The YdcH family protein, from bacteria, offers a binder an awkward surface: a largely helical stretch where acidic, basic and polar side chains are interspersed with small hydrophobic patches. An antibody Fv has to cover those patches while accommodating the polar groups it takes away from water.

The target sequence is: MPVPHDLLADLHVTADAFQALIDKDQTLHGLHKEYNAKDKEVLAAEKNGTNDAAVTRLRRERLLIKDKIERIIHPPK

The starting Fv is: VH: EVKLVESGGGLVKPGGSLKLSCAASGFASSRYPMSWVRQTADKRLEWVASIFSEEIILYSGSVKGRFTISRDIARNILYLQMSSLRSEDTAMYYCARSKRPNYGMDYWGQGTLVTVSA VL: DVVVTQTPLSLPVSLGDQASISCRSSQSLVYFLTNILLEWYLQKPGQSPKLLIYKASNRHSGVPDRFSGSGSGTDFTLKISRVEAEDLGVYYCFQSTYTDDTFGGGTKLEIK

This is the structural model for those sequences.
Amino acid sequence: MPVPHDLLADLHVTADAFQALIDKDQTLHGLHKEYNAKDKEVLAAEKNGTNDAAVTRLRRERLLIKDKIERIIHPPK
Amino acid sequence: EVKLVESGGGLVKPGGSLKLSCAASGFASSRYPMSWVRQTADKRLEWVASIFSEEIILYSGSVKGRFTISRDIARNILYLQMSSLRSEDTAMYYCARSKRPNYGMDYWGQGTLVTVSA
Amino acid sequence: DVVVTQTPLSLPVSLGDQASISCRSSQSLVYFLTNILLEWYLQKPGQSPKLLIYKASNRHSGVPDRFSGSGSGTDFTLKISRVEAEDLGVYYCFQSTYTDDTFGGGTKLEIK
Repeated sequence: MPVPHDLLADLHVTADAFQALIDKDQTLHGLHKEYNAKDKEVLAAEKNGTNDAAVTRLRRERLLIKDKIERIIHPPK
Repeated sequence: EVKLVESGGGLVKPGGSLKLSCAASGFASSRYPMSWVRQTADKRLEWVASIFSEEIILYSGSVKGRFTISRDIARNILYLQMSSLRSEDTAMYYCARSKRPNYGMDYWGQGTLVTVSA
Repeated sequence: DVVVTQTPLSLPVSLGDQASISCRSSQSLVYFLTNILLEWYLQKPGQSPKLLIYKASNRHSGVPDRFSGSGSGTDFTLKISRVEAEDLGVYYCFQSTYTDDTFGGGTKLEIK
């Protein structure tokens, strides 16, 4: 269902907390724009019946952006 | 005082290259999102590119693959390297700073004119 | 690509009138979070654009309170409660929700 719920659950943050982090961090802001654009591309490809290989590539690209966001929110030691 | 001064515009033939500069003063350009925006003769504005960090750079679809935004942090200069230029790239090019994410482009330079003509 | 469409293209007014400018997006600008990345700019003759409104409804520092922004989703409005001579110029809306940031086509505010 909604993309914001899935991303927030993965990041272990509330919507308000995530928005506050974006408002303070220009790299995170840019990554969030990239995530929004890629997610929209994935949803369009899924709806239009694009071939499985293309959909899988788009989903992987979205996951890579999510991983970058997570590293900023939860930096490794 | 925050100030942005563009330079490097001029006349160039289609297929040519040009590098624009934006000298920033009164702030450290690495601490703010920076953008290029262009204005055509009909007064339409078009976002060209933004740099949020050295790893997060966004381009409009019309320039992706042909233009490169970058910055020299030590000299406090934002660049736009343009290649494979076309007549539709003719415009006044502005650089702009965002105060911080989500706060819009609060300072703009005066622009530098690029003319692409055979 | 997200397209934002401004109406009207030209808005002749008398000083003291209320003016209203519309910006409509081809796609919702309320995506993922409720923060709306919609801005309004004014370009006066011979000048660079200047920021008026950010996040759809927040006035930039130094912008008079006769300017107000509103809207959500796809429909946004800039209102000027009492037009003054210094308000003349071209108004642009701008969206940056995705990676295809786009300006509206502009609305020229001019005196009758």

All structures here are computed, and each mutation's effect is inferred from prediction rather than measured. Numbering runs sequentially along each chain. Antibody residues are labelled heavy or light, and all others belong to the target. The starting Fv is the first baseline.

In the first round, heavy Phe52Thr + light Leu33Tyr leaves the predicted hold on the target far looser than the baseline's. Heavy Phe52, in CDR-H2, lies against Gln26, His29, Gly30 and Lys33, with a backbone hydrogen bond to Gln26. Light Leu33, in CDR-L1, touches Ala15, Phe18, Gln19 and His32. The double mutant cannot be placed reliably, and this round cannot apportion the blame.

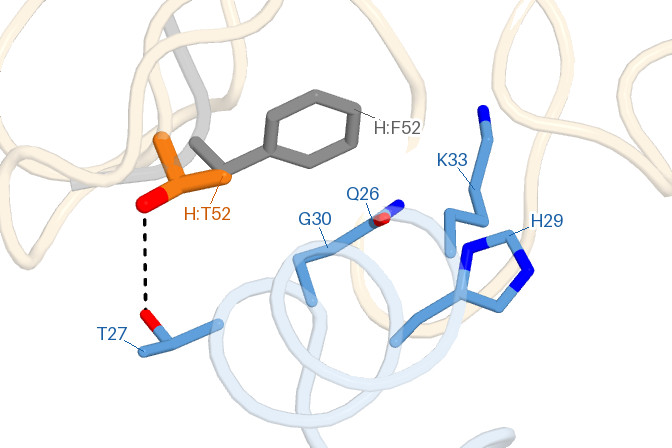
Heavy Phe52Thr near target Gln26, Thr27, His29, Gly30 and Lys33, with the old side chain gray, the new one orange and target residues blue. Each close-up shows one of several predicted models, with close polar atoms joined by dashes; only those that persist from model to model count as bonds in the text.

The light Thr99Val variant is predicted to be a stronger binder than the baseline, and replaces it. In CDR-L3, threonine touches Glu34 and Ala37, whereas valine rests on Lys33 and Ala37. Exchanging a hydroxyl for a methyl plausibly suits alanine and the aliphatic stem of lysine. Light Tyr31 also trades its hydrogen bond to Asp39 for one to Asn36.

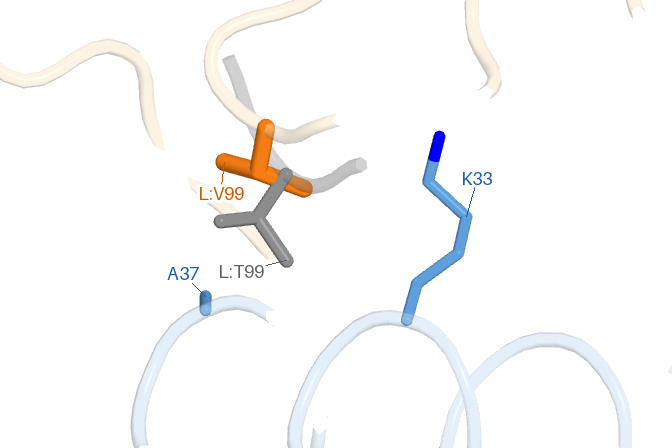
Light Thr99Val beside target Lys33 and Ala37, with the old binder overlaid on the new pose.

With heavy Phe52Thr alone, the binder is expected to underperform the baseline badly. Again no dependable pose emerges, so this mutation suffices to upset the modelled interface. Gly30 has no side chain and leaves a shallow patch that a ring can cover, which threonine is probably too short to do.

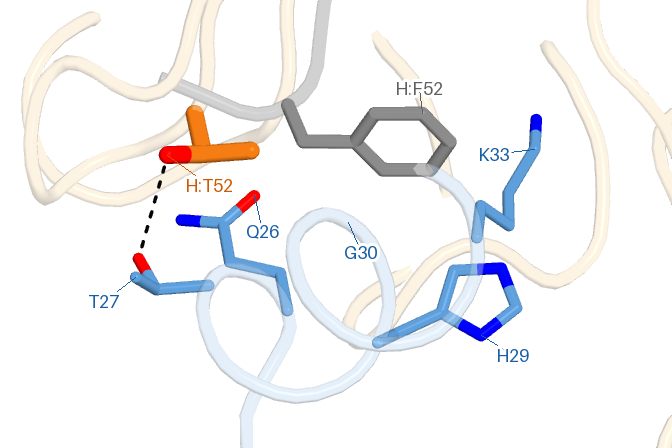
Heavy Phe52Thr with target Gln26, Thr27, His29, Gly30 and Lys33.

With heavy Ser53Trp, the binder's predicted affinity falls far below the baseline's. Serine only grazes Thr27. Tryptophan leans on Gln26, while neighbouring heavy Phe52 loses its backbone bond to that residue and its contact with Lys33. The indole seems to gain its place at its neighbour's expense.

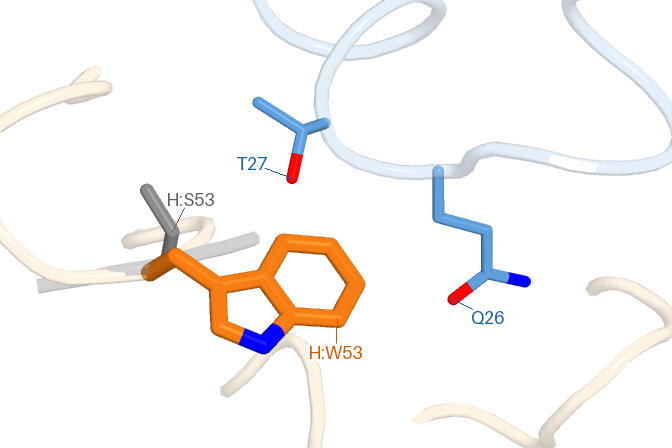
Heavy Ser53Trp beside target Gln26 and Thr27.

Light Val99Trp loosens the modelled hold relative to the baseline. The side chain keeps Ala37 but swaps Lys33 for Lys40, and light Phe32 comes away from Ala15 and Phe18. Bulk here apparently disturbs packing as far off as CDR-L1.

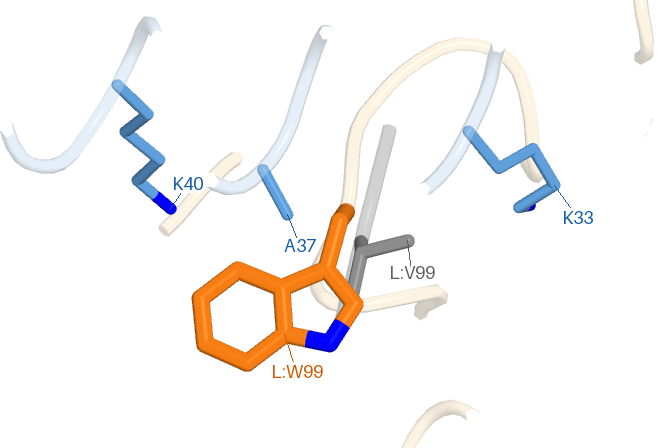
Light Val99Trp with target Lys33, Ala37 and Lys40.

The heavy Asn102Ser + light Phe32Ile variant is predicted to be a much stronger binder and becomes the baseline. In CDR-H3, asparagine bonds to Asp23; serine bonds to His29 instead, and heavy Tyr103 takes over Asp23. Light Ile32 keeps the ring's contacts with Ala15, Phe18 and His32, gives up Leu8 and adds Gln19 and Ile22. Light Tyr31 gains His29 and a hydrogen bond to His32. A branched side chain may fit this hydrophobic patch better, but neither mutation can be credited separately.

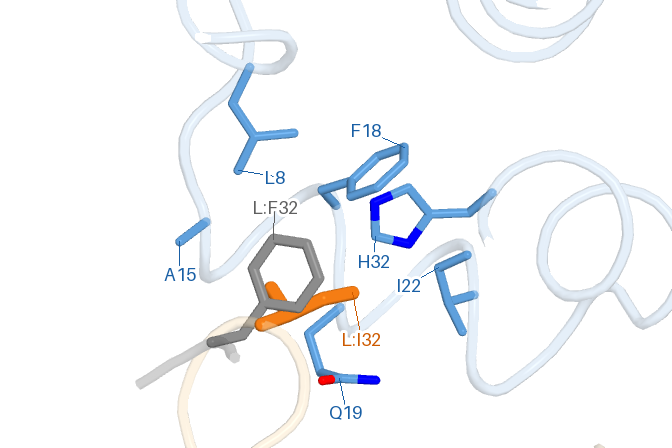
Light Phe32Ile among target Leu8, Ala15, Phe18, Gln19, Ile22 and His32.

With light Val99Arg, the binder is expected to fall well short of the baseline. Arginine leaves Lys33, touches Ala37 and forms a salt bridge with Glu41. The pose shifts, however, and heavy Tyr103 loses its bond to Asp23. As with tryptophan, a long side chain seems to cost more elsewhere than it earns locally.

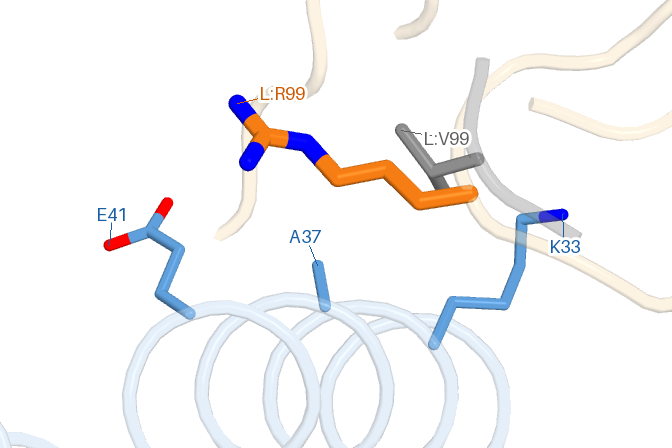
Light Val99Arg with target Lys33, Ala37 and Glu41.

Heavy Phe52Leu puts the binder below the baseline in predicted affinity. Leucine only brushes Gly30, which the ring covers, and lacks the backbone bond to Gln26. Taken with threonine, this suggests that the position needs a broad, flat face as well as hydrophobicity.

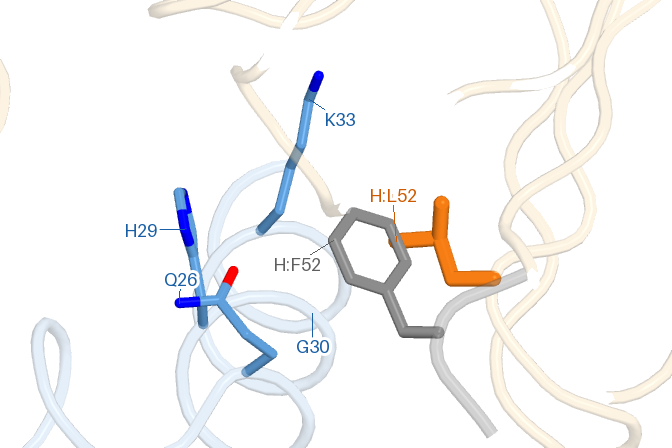
Heavy Phe52Leu with target Gln26, His29, Gly30 and Lys33.

Heavy Ser53Glu + light Tyr31His leaves the computed hold looser than the baseline's. Glutamate hydrogen-bonds to Thr27 but brings its charge close to Asp25. Histidine gives up tyrosine's packing on His29 and His32 and its bond to His32, and only skims Asn36 in a shifted pose. Repulsion, lost packing or both could be responsible.

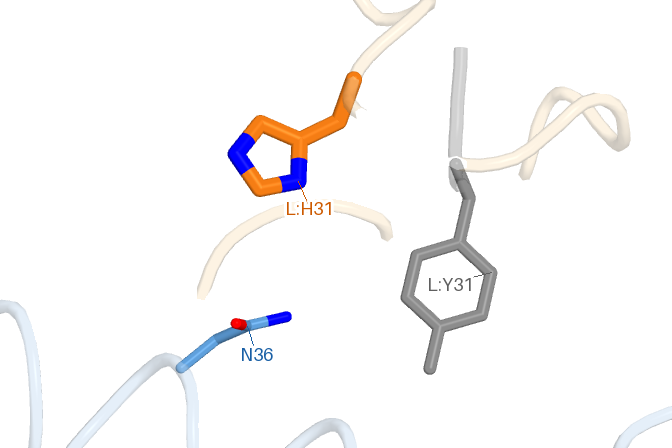
Light Tyr31His near target Asn36, with the old binder overlaid on the new pose.

Against the baseline, the light Ser96Glu variant is predicted to be the weaker binder. This CDR-L3 residue bonds to Lys33 through the backbone, and that bond survives. Glutamate adds no salt bridge, while light Tyr31 loses His29 and His32, so the carboxylate may simply be unsettling its surroundings.

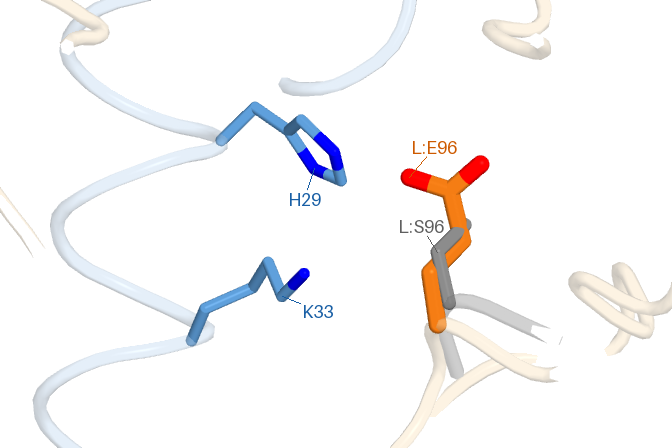
Light Ser96Glu with target His29 and Lys33.

With heavy Leu58Tyr, the modelled binder underperforms the baseline by a wide margin. Leucine, in CDR-H2, lies across Lys33 and Glu34. Tyrosine keeps Glu34 and bonds to the backbone of Gly30, but the Fv moves, breaking the bonds from heavy Tyr103 to Asp23 and light Tyr31 to His32. The longer side chain probably cannot fit the existing pose.

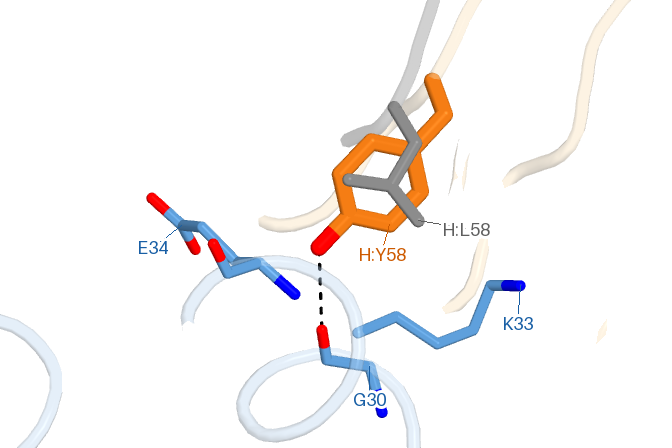
Heavy Leu58Tyr with target Gly30, Lys33 and Glu34.

With heavy Arg31Tyr, predicted affinity sits alongside the baseline's, and the mutation is not kept. Both residues make only glancing contact with Gln26, consistent with a peripheral CDR-H1 position.

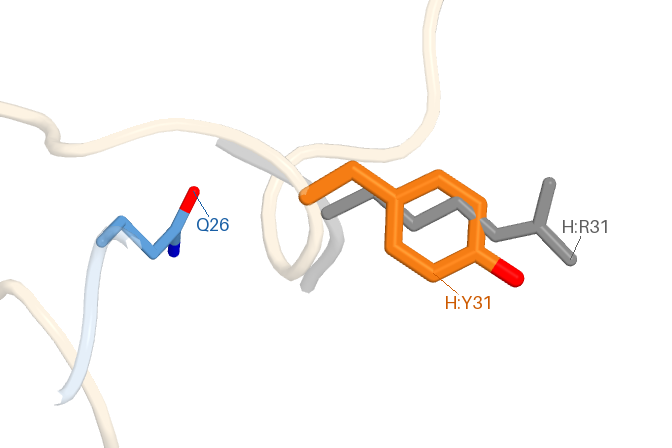
Heavy Arg31Tyr beside target Gln26.

Light Ser96Asp makes the predicted hold far looser than the baseline's. Aspartate keeps the backbone bond to Lys33 and adds a salt bridge to it, so the contacts do not explain the result. Light Asp101 already pairs with that lysine in the starting design, and another acid nearby may be costly to desolvate, which would fit glutamate too.

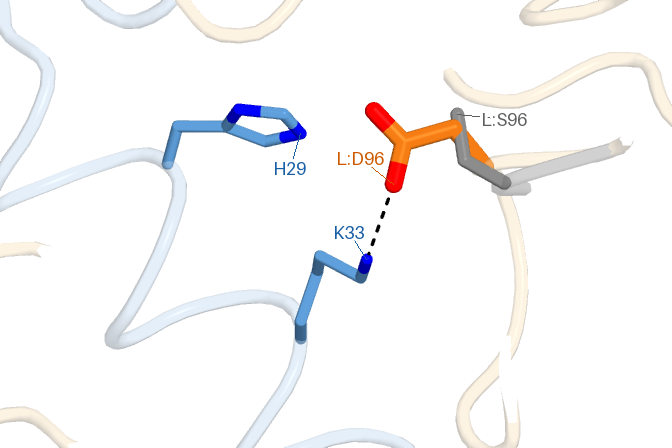
Light Ser96Asp with target His29 and Lys33.

The heavy Arg31Thr + heavy Ile56Glu variant is predicted to bind about as well as the baseline, which stays. Threonine, like arginine, hardly reaches Gln26. Glutamate retains isoleucine's contacts with Gly30 and Leu31, though its charge approaches Glu34. Heavy Phe52 gains contacts while light Tyr31 loses some, so gains and losses may cancel.

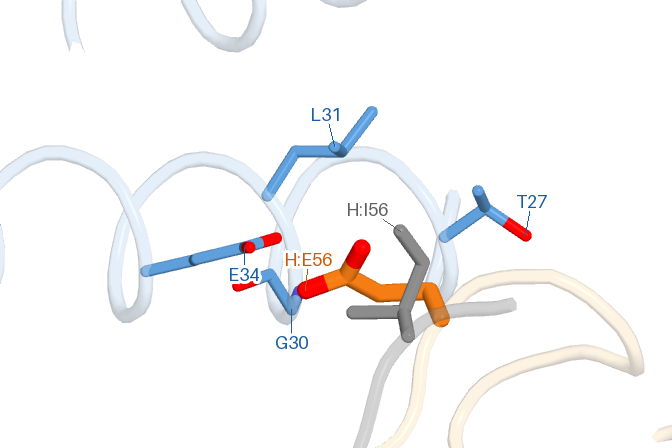
Heavy Ile56Glu with target Thr27, Gly30, Leu31 and Glu34.

With light Leu33Phe, the binder is expected to underperform the baseline. Leucine now sits on Ala15 and Asp16, whereas the ring lands on Leu7, His32 and Asn36 in an altered pose. The bonds from heavy Tyr103 to Asp23 and light Tyr31 to His32 disappear, suggesting that the ring is accommodated only by reseating the Fv.

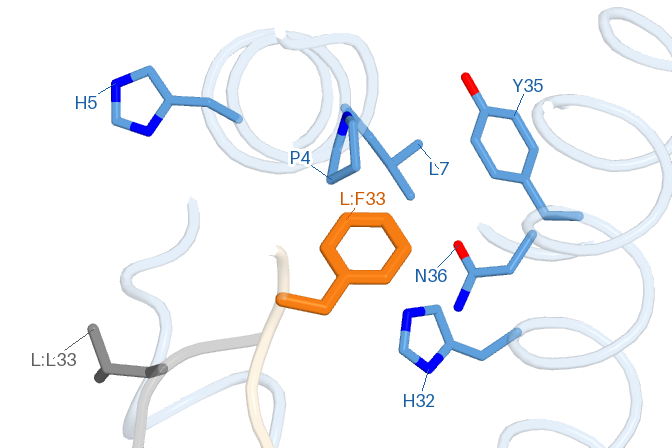
Light Leu33Phe with target Pro4, His5, Leu7, His32, Tyr35 and Asn36, with the old binder overlaid on the new pose.

Heavy Ile56Val lifts predicted affinity above the baseline's and is kept. Valine still covers Gly30 and Leu31, while heavy Ser53 settles onto Thr27 and heavy Tyr103 onto His29. Removing a single carbon may let CDR-H2 sit closer to the helix.

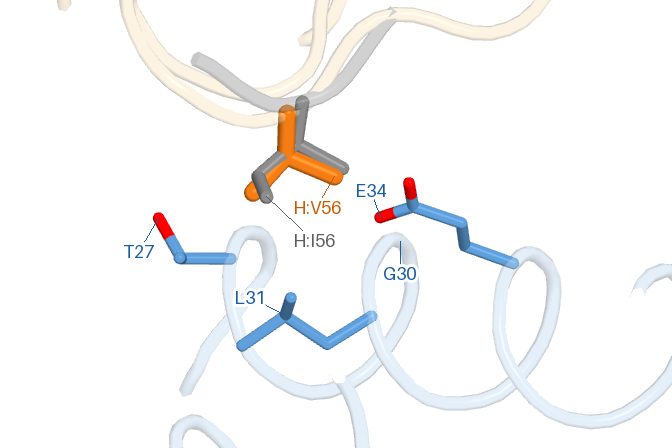
Heavy Ile56Val with target Thr27, Gly30, Leu31 and Glu34.

The best design therefore carries light Thr99Val + light Phe32Ile + heavy Asn102Ser + heavy Ile56Val. Its interface is modelled with confidence, and it is predicted to bind far better than the starting Fv.

Its sequence is: VH: EVKLVESGGGLVKPGGSLKLSCAASGFASSRYPMSWVRQTADKRLEWVASIFSEEVILYSGSVKGRFTISRDIARNILYLQMSSLRSEDTAMYYCARSKRPSYGMDYWGQGTLVTVSA VL: DVVVTQTPLSLPVSLGDQASISCRSSQSLVYILTNILLEWYLQKPGQSPKLLIYKASNRHSGVPDRFSGSGSGTDFTLKISRVEAEDLGVYYCFQSTYVDDTFGGGTKLEIK

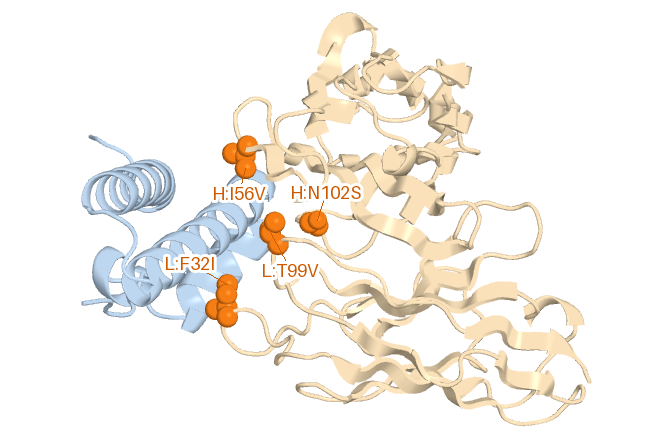
The final complex, with the target pale blue, the binder pale orange and side chains that differ from the start as orange spheres.

For this target, the predictions favor a flat aromatic ring at heavy 52, over Gly30, flanked by a small serine at heavy 53 and compact aliphatic residues at heavy 56 and 58. They favor valine at light 99 against Lys33 and Ala37, and leucine at light 33 against Ala15. Light Ile32, on the Ala15 and Phe18 patch, is supported only in combination with heavy Ser102. The favored pose also has heavy Pro101 against Ile22, Asp23, Gln26 and His29, heavy Tyr103 bonding to Gln19 and Asp23, light Tyr31 bonding to His32, and light Asp101 paired with Lys33. Heavy 31 appears tolerant.

The predictions argue against shrinking heavy 52, putting acids at light 96, or adding bulk at heavy 53, heavy 58, light 33 or light 99. On this surface, a new salt bridge or hydrogen bond is not expected to help if it displaces the packing already there.